# Mutational analysis of a minibinder designed against NrdI

The target is NrdI, the class Ib ribonucleoside-diphosphate reductase assembly flavoprotein from Enterococcaceae.

Target sequence: MLIVYLTLTGNTRRFVKKLEMDSLEIDSMNPFVQVDQPFVLVAPTYDIEATECINDFIEHENNLEHLKGVIGGGNLNFGDLFVFTAKDLSKEYDSDLLYSFEYSGTDVDVQNIKDIIEKLD

Starting binder sequence: SEEELEEIVEKGGARYLKELRKNGKKLILDQYFLEKASKQVLIYYLIEKGKLDKDNFDEEEFEEAVDDIDDEMYNLFNEFAREFVFDYFKKNQ

Here is the predicted structure of the unmutated complex.
Amino acid sequence: MLIVYLTLTGNTRRFVKKLEMDSLEIDSMNPFVQVDQPFVLVAPTYDIEATECINDFIEHENNLEHLKGVIGGGNLNFGDLFVFTAKDLSKEYDSDLLYSFEYSGTDVDVQNIKDIIEKLD
Amino acid sequence: SEEELEEIVEKGGARYLKELRKNGKKLILDQYFLEKASKQVLIYYLIEKGKLDKDNFDEEEFEEAVDDIDDEMYNLFNEFAREFVFDYFKKNQ
């Protein structure tokens, strides 16, 4: 399973490194990369102007066909807005919101996500 | 220690937020601002610990210093910085 992610401050990258899986970081200046394999998207939580490159990536070529789920990174202090970017992506592309974590996650978050991804295969 | 880390975060956060207001910045509490503020406080912490040069460091040096931080400590740092920033906005509404 490929892990595709966006990071603006490094927290998402720090989390994805802990998964020790094949990964692709979305280039916000050029998100138009085709992935011909199943992937899970890890999205941070920002206003659409900062994250619309994620939508561009998903909609490029046949990428949407390979999207198996969305994982959100955020901050619980925002209450109902917690991981709204990932929630919005899940709704827009009819893809499951698999997991949510804060900042760069914990070892428990890493293990839970590895377990979830294993079951997707 | 946890108490020492919390004290450093409070001092660094207060300095950073005061400096932004002094420069006429309009402060908007969103997740991007929170993460930017946390990063600046972390830079201050690393300088205080002698892990970064206050006058001359680049992004690669910052990332290397951050990679040396234990994950449990990194997460605790973010928790303290987050709470400090949110408390600041509550008091200054």

All structures and outcomes described here are predictions from a model, and none has been checked by experiment.

## 1. Design D67K/D70E/E83D

D67K/D70E/E83D is predicted to impair binding relative to the starting binder, which remains the working design. Binder Asp67, in helix 3, originally grazes target Arg14 and Lys17, the loop residue Asp70 grazes Arg14, and Glu83 in helix 4 has no lasting contact. The mutant cannot be placed reliably on the target. Lys67 may be repelled by its basic neighbours, but its effect is not isolated.

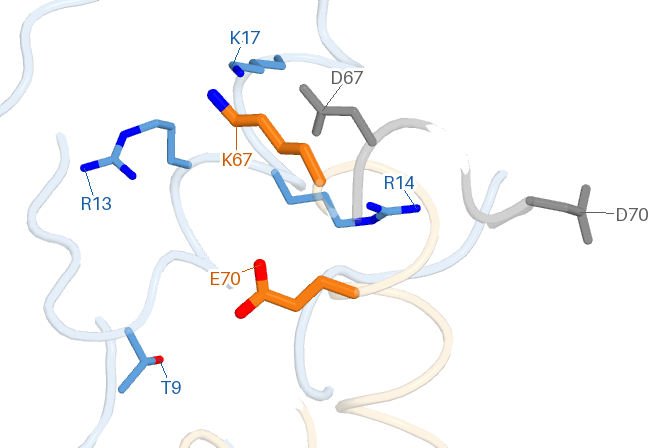
D67K and D70E, overlaid on the earlier design's pose near target Arg13, Arg14 and Lys17, with old side chains in gray, new ones in orange and target residues in blue. These views use one predicted model apiece and draw its polar contacts as dashes; the text counts only contacts that most of the models share.

## 2. Design D71G/N78K

D71G/N78K is expected to hurt and is not kept. In binder helix 4, Asp71 forms salt bridges with target Arg14 and Lys18, while Asn78 rests against target Tyr103. The mutant's position is uncertain. Glycine removes the bridging carboxylate and may loosen the helix, and lysine adds positive charge near target Arg14, so either could contribute.

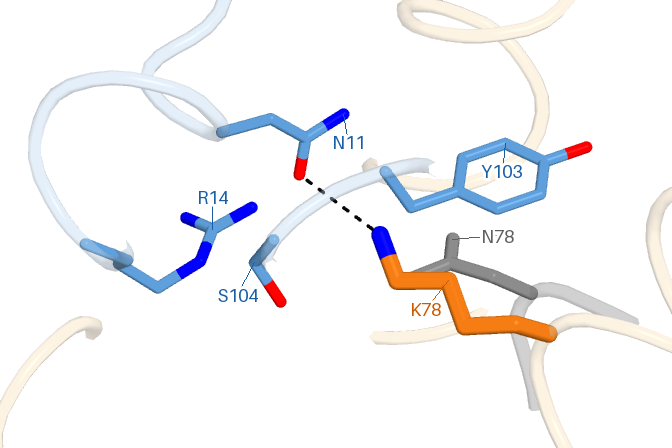
N78K with target Asn11, Arg14, Tyr103 and Ser104.

## 3. Design Y32L

Y32L is predicted to improve binding and becomes the working design. Tyr32, in binder helix 2, lies against target Leu8 and Tyr46, whereas leucine retains only the Tyr46 contact. Added contact therefore does not explain the gain. A smaller aliphatic side chain may simply fit this hydrophobic patch more comfortably than a ring.

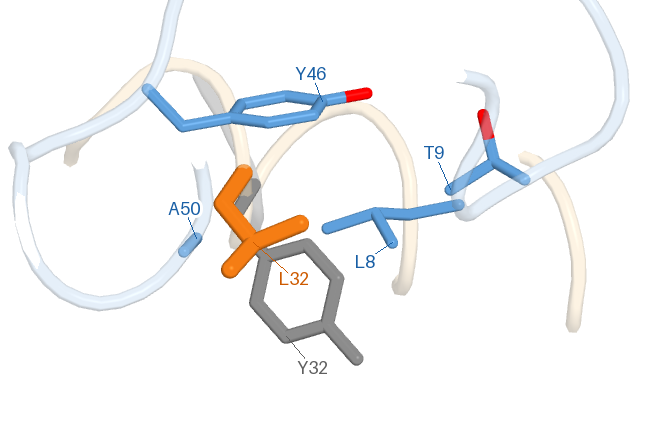
Y32L with target Leu8, Thr9, Tyr46 and Ala50.

## 4. Design L32W/N78R

The L32W/N78R design is expected to be a much weaker binder and is discarded. Binder Leu32 and Asn78 touch target Tyr46 and Tyr103, respectively, but the model finds no dependable arrangement once they are replaced. Tryptophan may be too bulky, and arginine again brings positive charge to position 78. These possibilities cannot be separated here.

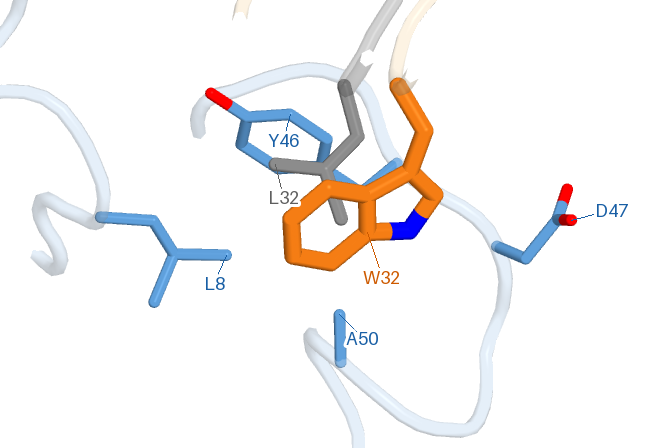
L32W with target Leu8, Tyr46, Asp47 and Ala50.

## 5. Design D70P/E79K/R82S

D70P/E79K/R82S is expected to help, and all three mutations are carried forward. In binder helix 4, Lys79 reaches target Tyr103, where Glu79 had no stable partner. Binder Arg82 gives up contacts with target Asn77 and Tyr103 and a salt bridge to Glu102, and the serine replacing it hydrogen-bonds to target Asn75. Binder Pro70, like the aspartate, only brushes target Arg14, although it may stiffen the loop.

Elsewhere, binder Leu32 regains target Leu8, binder Tyr74 settles against target Asn11, and binder Leu34 loses target Asn75. The helices may be seated better, but no single mutation can be credited.

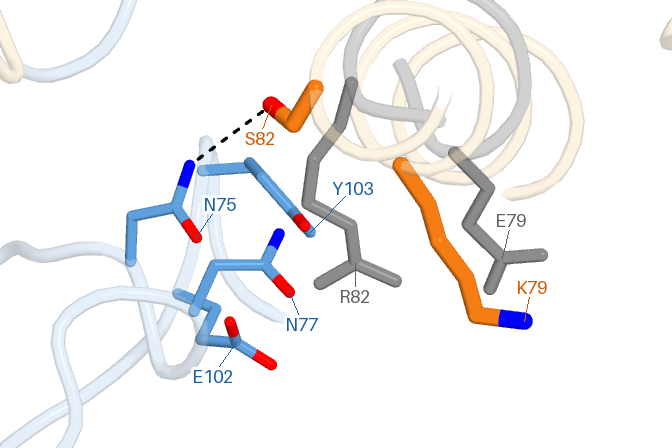
R82S and E79K with target Asn75, Asn77, Glu102 and Tyr103.

## 6. Design P70F/F86I

With P70F/F86I, the design is far less likely to bind, by the model, and is set aside. Beforehand, binder Pro70 skims target Arg14, and Phe86 in helix 4 leans on target Asn77 and Phe78. The new contacts cannot be assigned with confidence. Exchanging a rigid proline for a large aromatic residue may disturb the loop, although neither mutation is tested alone.

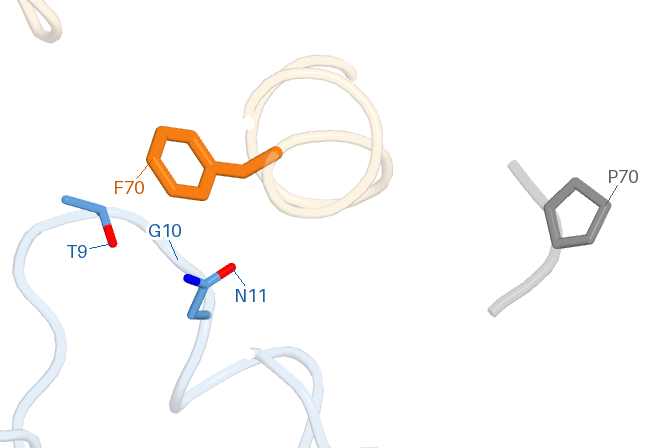
P70F, overlaid on the earlier design's pose, with target Thr9, Gly10 and Asn11.

## 7. Design L34S

L34S is predicted to impair binding severely, so leucine stays. Leu34, in binder helix 2, sits against target Phe78, while serine makes no persistent contact. Binder Gln31 and Leu32 also lose target Thr45 and Leu8, respectively. Instead, binder Leu27 meets target Phe78 and Leu81, and binder Ile28 meets target Tyr46. This rearrangement suggests that Leu34 is a hydrophobic anchor that a small polar side chain cannot replace.

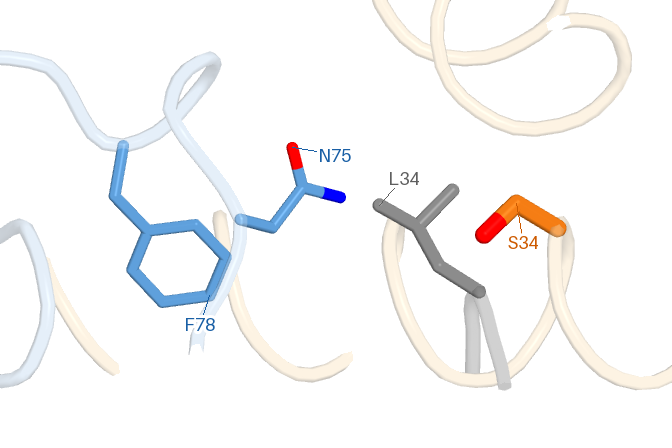
L34S with target Asn75 and Phe78.

## 8. Design F86E

F86E leaves predicted binding essentially unchanged and is not adopted. Binder Glu86 loses the ring's contact with target Phe78 but stays against target Asn77 and hydrogen-bonds to it. Binder Asn75 also engages target Tyr103 and Ser104, and binder Asn78 hydrogen-bonds to target Asn11. Either these gains offset the loss, or the aromatic contact matters little.

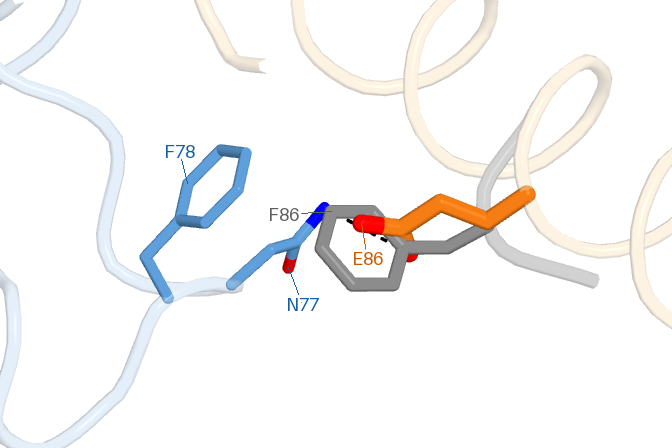
F86E with target Asn77 and Phe78.

## 9. Design K22E/L34S

K22E/L34S is expected to hurt greatly, and the working design stands. Position 22, in binder helix 1, has no regular target partner as either lysine or glutamate. Binder Ser34 again loses target Phe78, and the neighbouring contacts shift just as in design 7. L34S appears sufficient to explain the result.

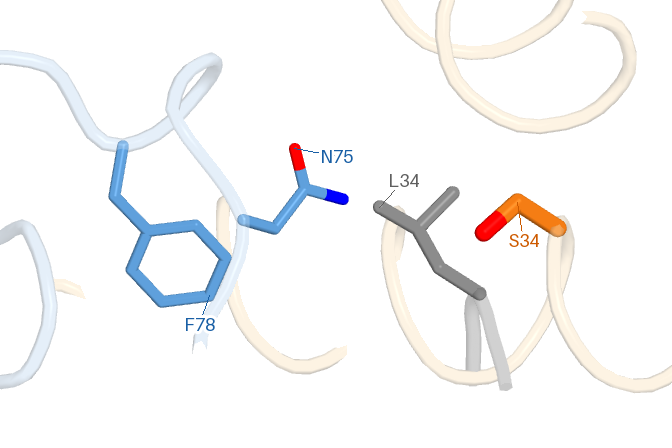
L34S in the double mutant, with target Asn75 and Phe78.

## 10. Design K25I/F33M/L46A

A much weaker binder is expected from K25I/F33M/L46A, which is not kept. None of these binder positions, 25 in a loop and 33 and 46 in helix 2, holds a target contact before or after mutation. Modest shifts along helix 4, including looser contact between binder Tyr74 and target Asn11, do not explain so large an effect. The mutations may instead disrupt the binder's own fold.

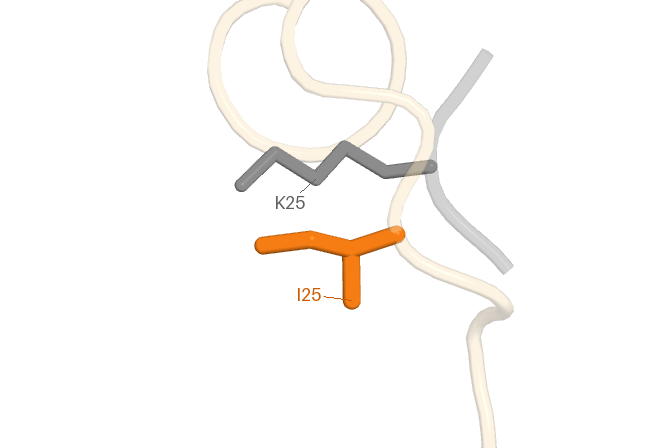
K25I, with no target residue near enough to be drawn.

## 11. Design L32F

L32F makes the design less likely to bind, by the model, so Leu32 is retained. The binder's new phenylalanine keeps the contacts with target Leu8 and Tyr46 and adds Thr9, while binder Asn75 gains a hydrogen bond to target Ser104. Extra contact again fails to track the outcome. Together with Y32L, this suggests that the site suits leucine's shape better than an aromatic ring.

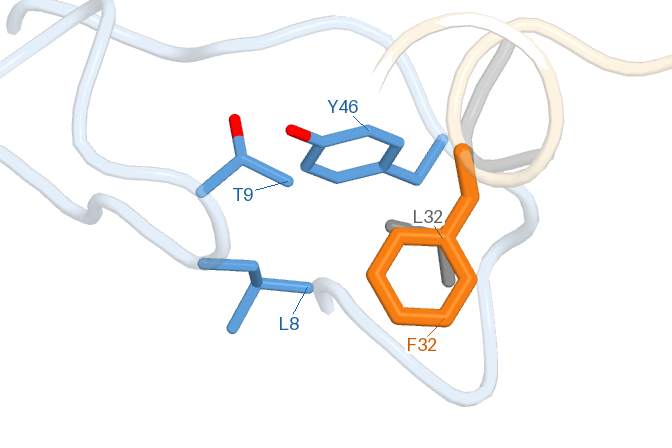
L32F with target Leu8, Thr9 and Tyr46.

## 12. Design L34S/F86I

L34S/F86I is predicted to impair binding sharply and is dropped. Binder Leu34 and Phe86 both touch target Phe78 in the working design, and the mutant has no well-defined placement. Since L34S is highly unfavorable by itself, this result says little about Ile86.

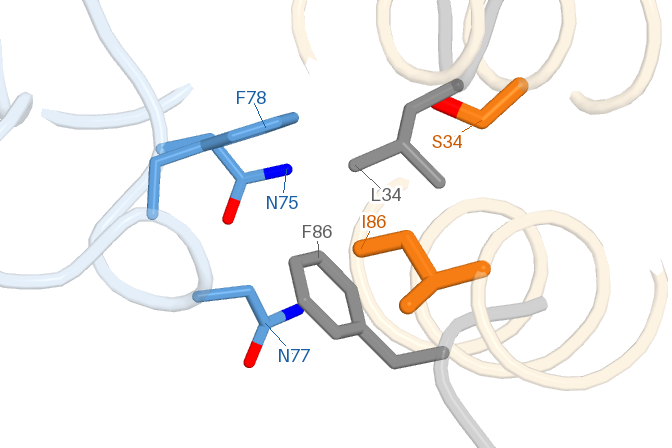
F86I and L34S with target Asn75, Asn77 and Phe78.

## 13. Design E35Q

E35Q is expected to hurt substantially and is not carried forward. Glu35, in binder helix 2, hydrogen-bonds to target Thr9 and Tyr46, whereas glutamine merely touches Thr9. More distant losses include the salt bridges from binder Glu63 to target Arg13 and from binder Asp67 to target Lys17. Because the two side chains are similar in size, the likely cause is loss of the carboxylate, a strong acceptor for hydroxyl groups.

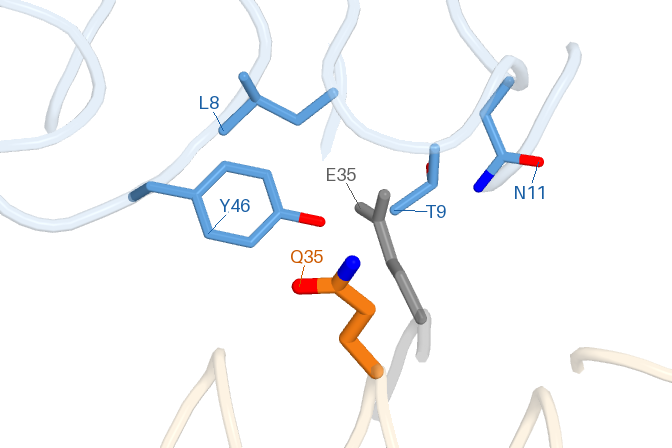
E35Q with target Leu8, Thr9, Asn11 and Tyr46.

## 14. Design V66A

The V66A design is expected to be a stronger binder and becomes the working design. Position 66, in binder helix 3, hydrogen-bonds to target Arg14 through its backbone, so the bond survives mutation. Binder Glu63 gains a salt bridge to target Lys17, and binder Asn75 and Asn78 engage target Tyr103 and Asn11, respectively. Alanine is smaller and more helix-favoring than valine, which may let helix 3 settle against the basic patch.

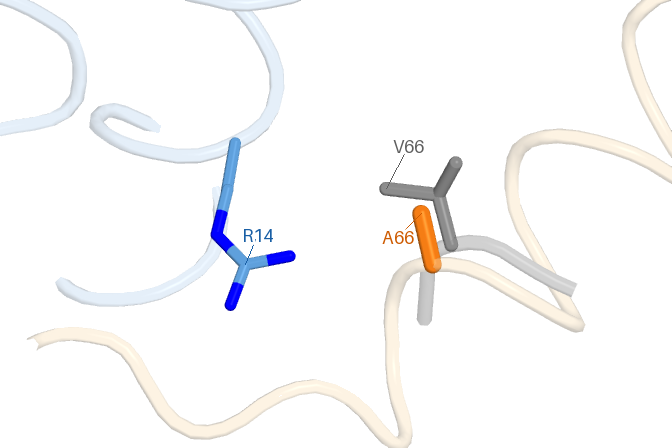
V66A with target Arg14.

## 15. Design K39V

K39V leaves the design far less likely to bind, by the model, and is discarded. Both side chains at this helix 2 position touch target Thr9, so the local contact does not explain the result. Elsewhere, binder Glu59 and Glu63 lose salt bridges to target Arg13 and Lys17, respectively, and binder Gln31 loses target Asn75. A β-branched valine may perturb the helix, or the lysine's charge may help to organize the binder.

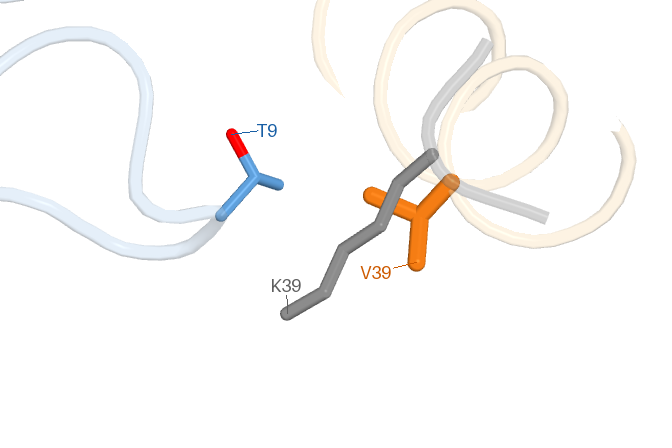
K39V with target Thr9.

## 16. Design E35D/F86I

E35D/F86I is predicted to improve binding, and both mutations enter the working design. Binder Asp35 still touches target Thr9 and Tyr46 but hydrogen-bonds only to Tyr46. Binder Ile86 keeps target Asn77 and releases Phe78. Binder Glu63 also comes to rest against target Arg13, while binder Gln31 loses target Gly74 and Asn75.

Neither mutation can be credited alone. The contrast with E35Q suggests that charge matters more than length at position 35, and Ile86 is evidently tolerated here despite its presence in designs 6 and 12.

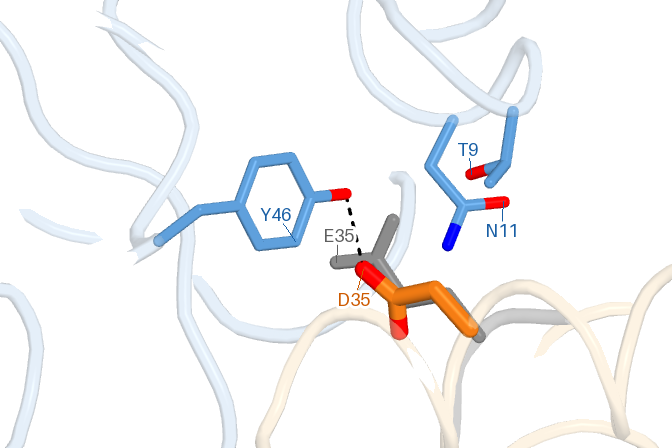
E35D with target Thr9, Asn11 and Tyr46.

## 17. Design L32R/D67N/I69V

A weaker binder is expected from L32R/D67N/I69V, which is not adopted. Binder Arg32 keeps target Tyr46 but loses Leu8. The neutral binder Asn67 only grazes target Arg14 and Lys17, and Lys17 loses its salt bridges to binder positions 63 and 67. In the binder loop, Val69 preserves the backbone hydrogen bond to target Arg14. Reduced hydrophobic contact and poorer charge pairing are both plausible causes.

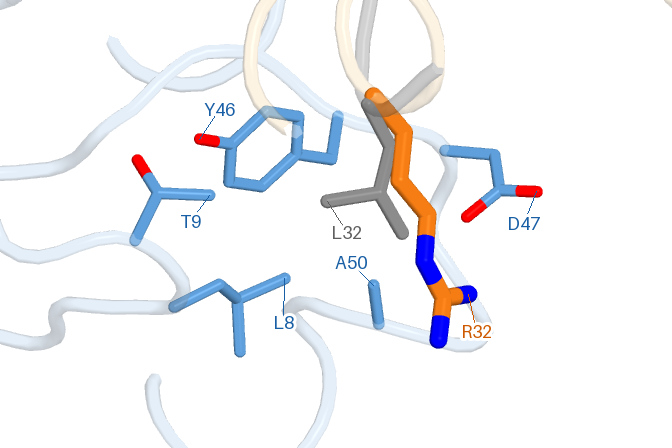
L32R with target Leu8, Thr9, Tyr46, Asp47 and Ala50.

## 18. Design Q31T/E63R/D71A

Q31T/E63R/D71A is expected to hurt severely and is not kept. Before mutation, Gln31 in binder helix 2 nestles against target Thr45, Tyr46 and Phe78. Binder Glu63 pairs with target Arg13 and Lys17, and binder Asp71 with target Arg14 and Lys18. The model cannot settle on a bound arrangement for the mutant. Reversing one acidic charge and removing another probably spoils the match to this basic surface, although the shorter Thr31 may also contribute.

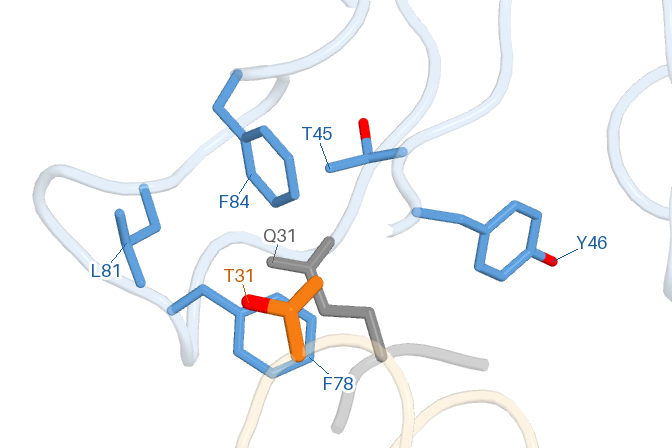
Q31T with target Thr45, Tyr46, Phe78, Leu81 and Phe84.

## Final design and interface preferences

The best design overall is design 16, which carries Y32L/E35D/V66A/D70P/E79K/R82S/F86I. It is expected to be a much stronger binder than the starting sequence, and its interface is modelled with confidence.

Final binder sequence: SEEELEEIVEKGGARYLKELRKNGKKLILDQLFLDKASKQVLIYYLIEKGKLDKDNFDEEEFEEAADDIPDEMYNLFNKFASEFVIDYFKKNQ

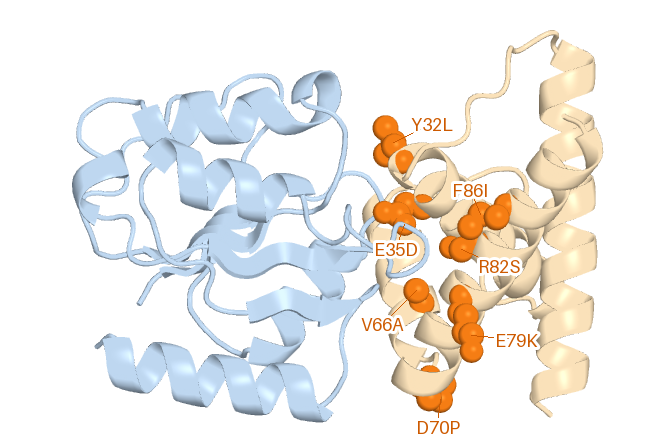
The final complex, with the target in pale blue, the binder in pale orange and side chains that differ from the start as orange spheres.

The predictions favor an acidic binder face opposite target Arg13, Arg14, Lys17 and Lys18. Binder Glu59, Glu63, Asp67 and Asp71 supply the salt bridges, and the backbone at positions 66 and 69 holds target Arg14, with alanine preferred to valine at 66.

In binder helix 2, they favor leucine at 32 against target Leu8 and Tyr46, leucine at 34 against target Phe78, and a carboxylate at 35 beside target Thr9 and Tyr46. Binder Gln31 and Lys39 flank these positions.

Helix 4 presents mainly polar side chains. Binder Tyr74, Asn75, Asn78 and Lys79 cover target Asn11 and the loop from Tyr103 to Gly105, and binder Ser82 hydrogen-bonds to target Asn75. Binder position 86, beside target Asn77, need not be aromatic.

Single mutations argue against an aromatic ring at binder position 32, serine at 34, a neutral amide at 35 and valine at 39. Combined mutations argue, less directly, against removing or reversing the acidic charges that face the basic patch, placing a positive charge at 78, or altering residues away from the interface that may support the binder's fold.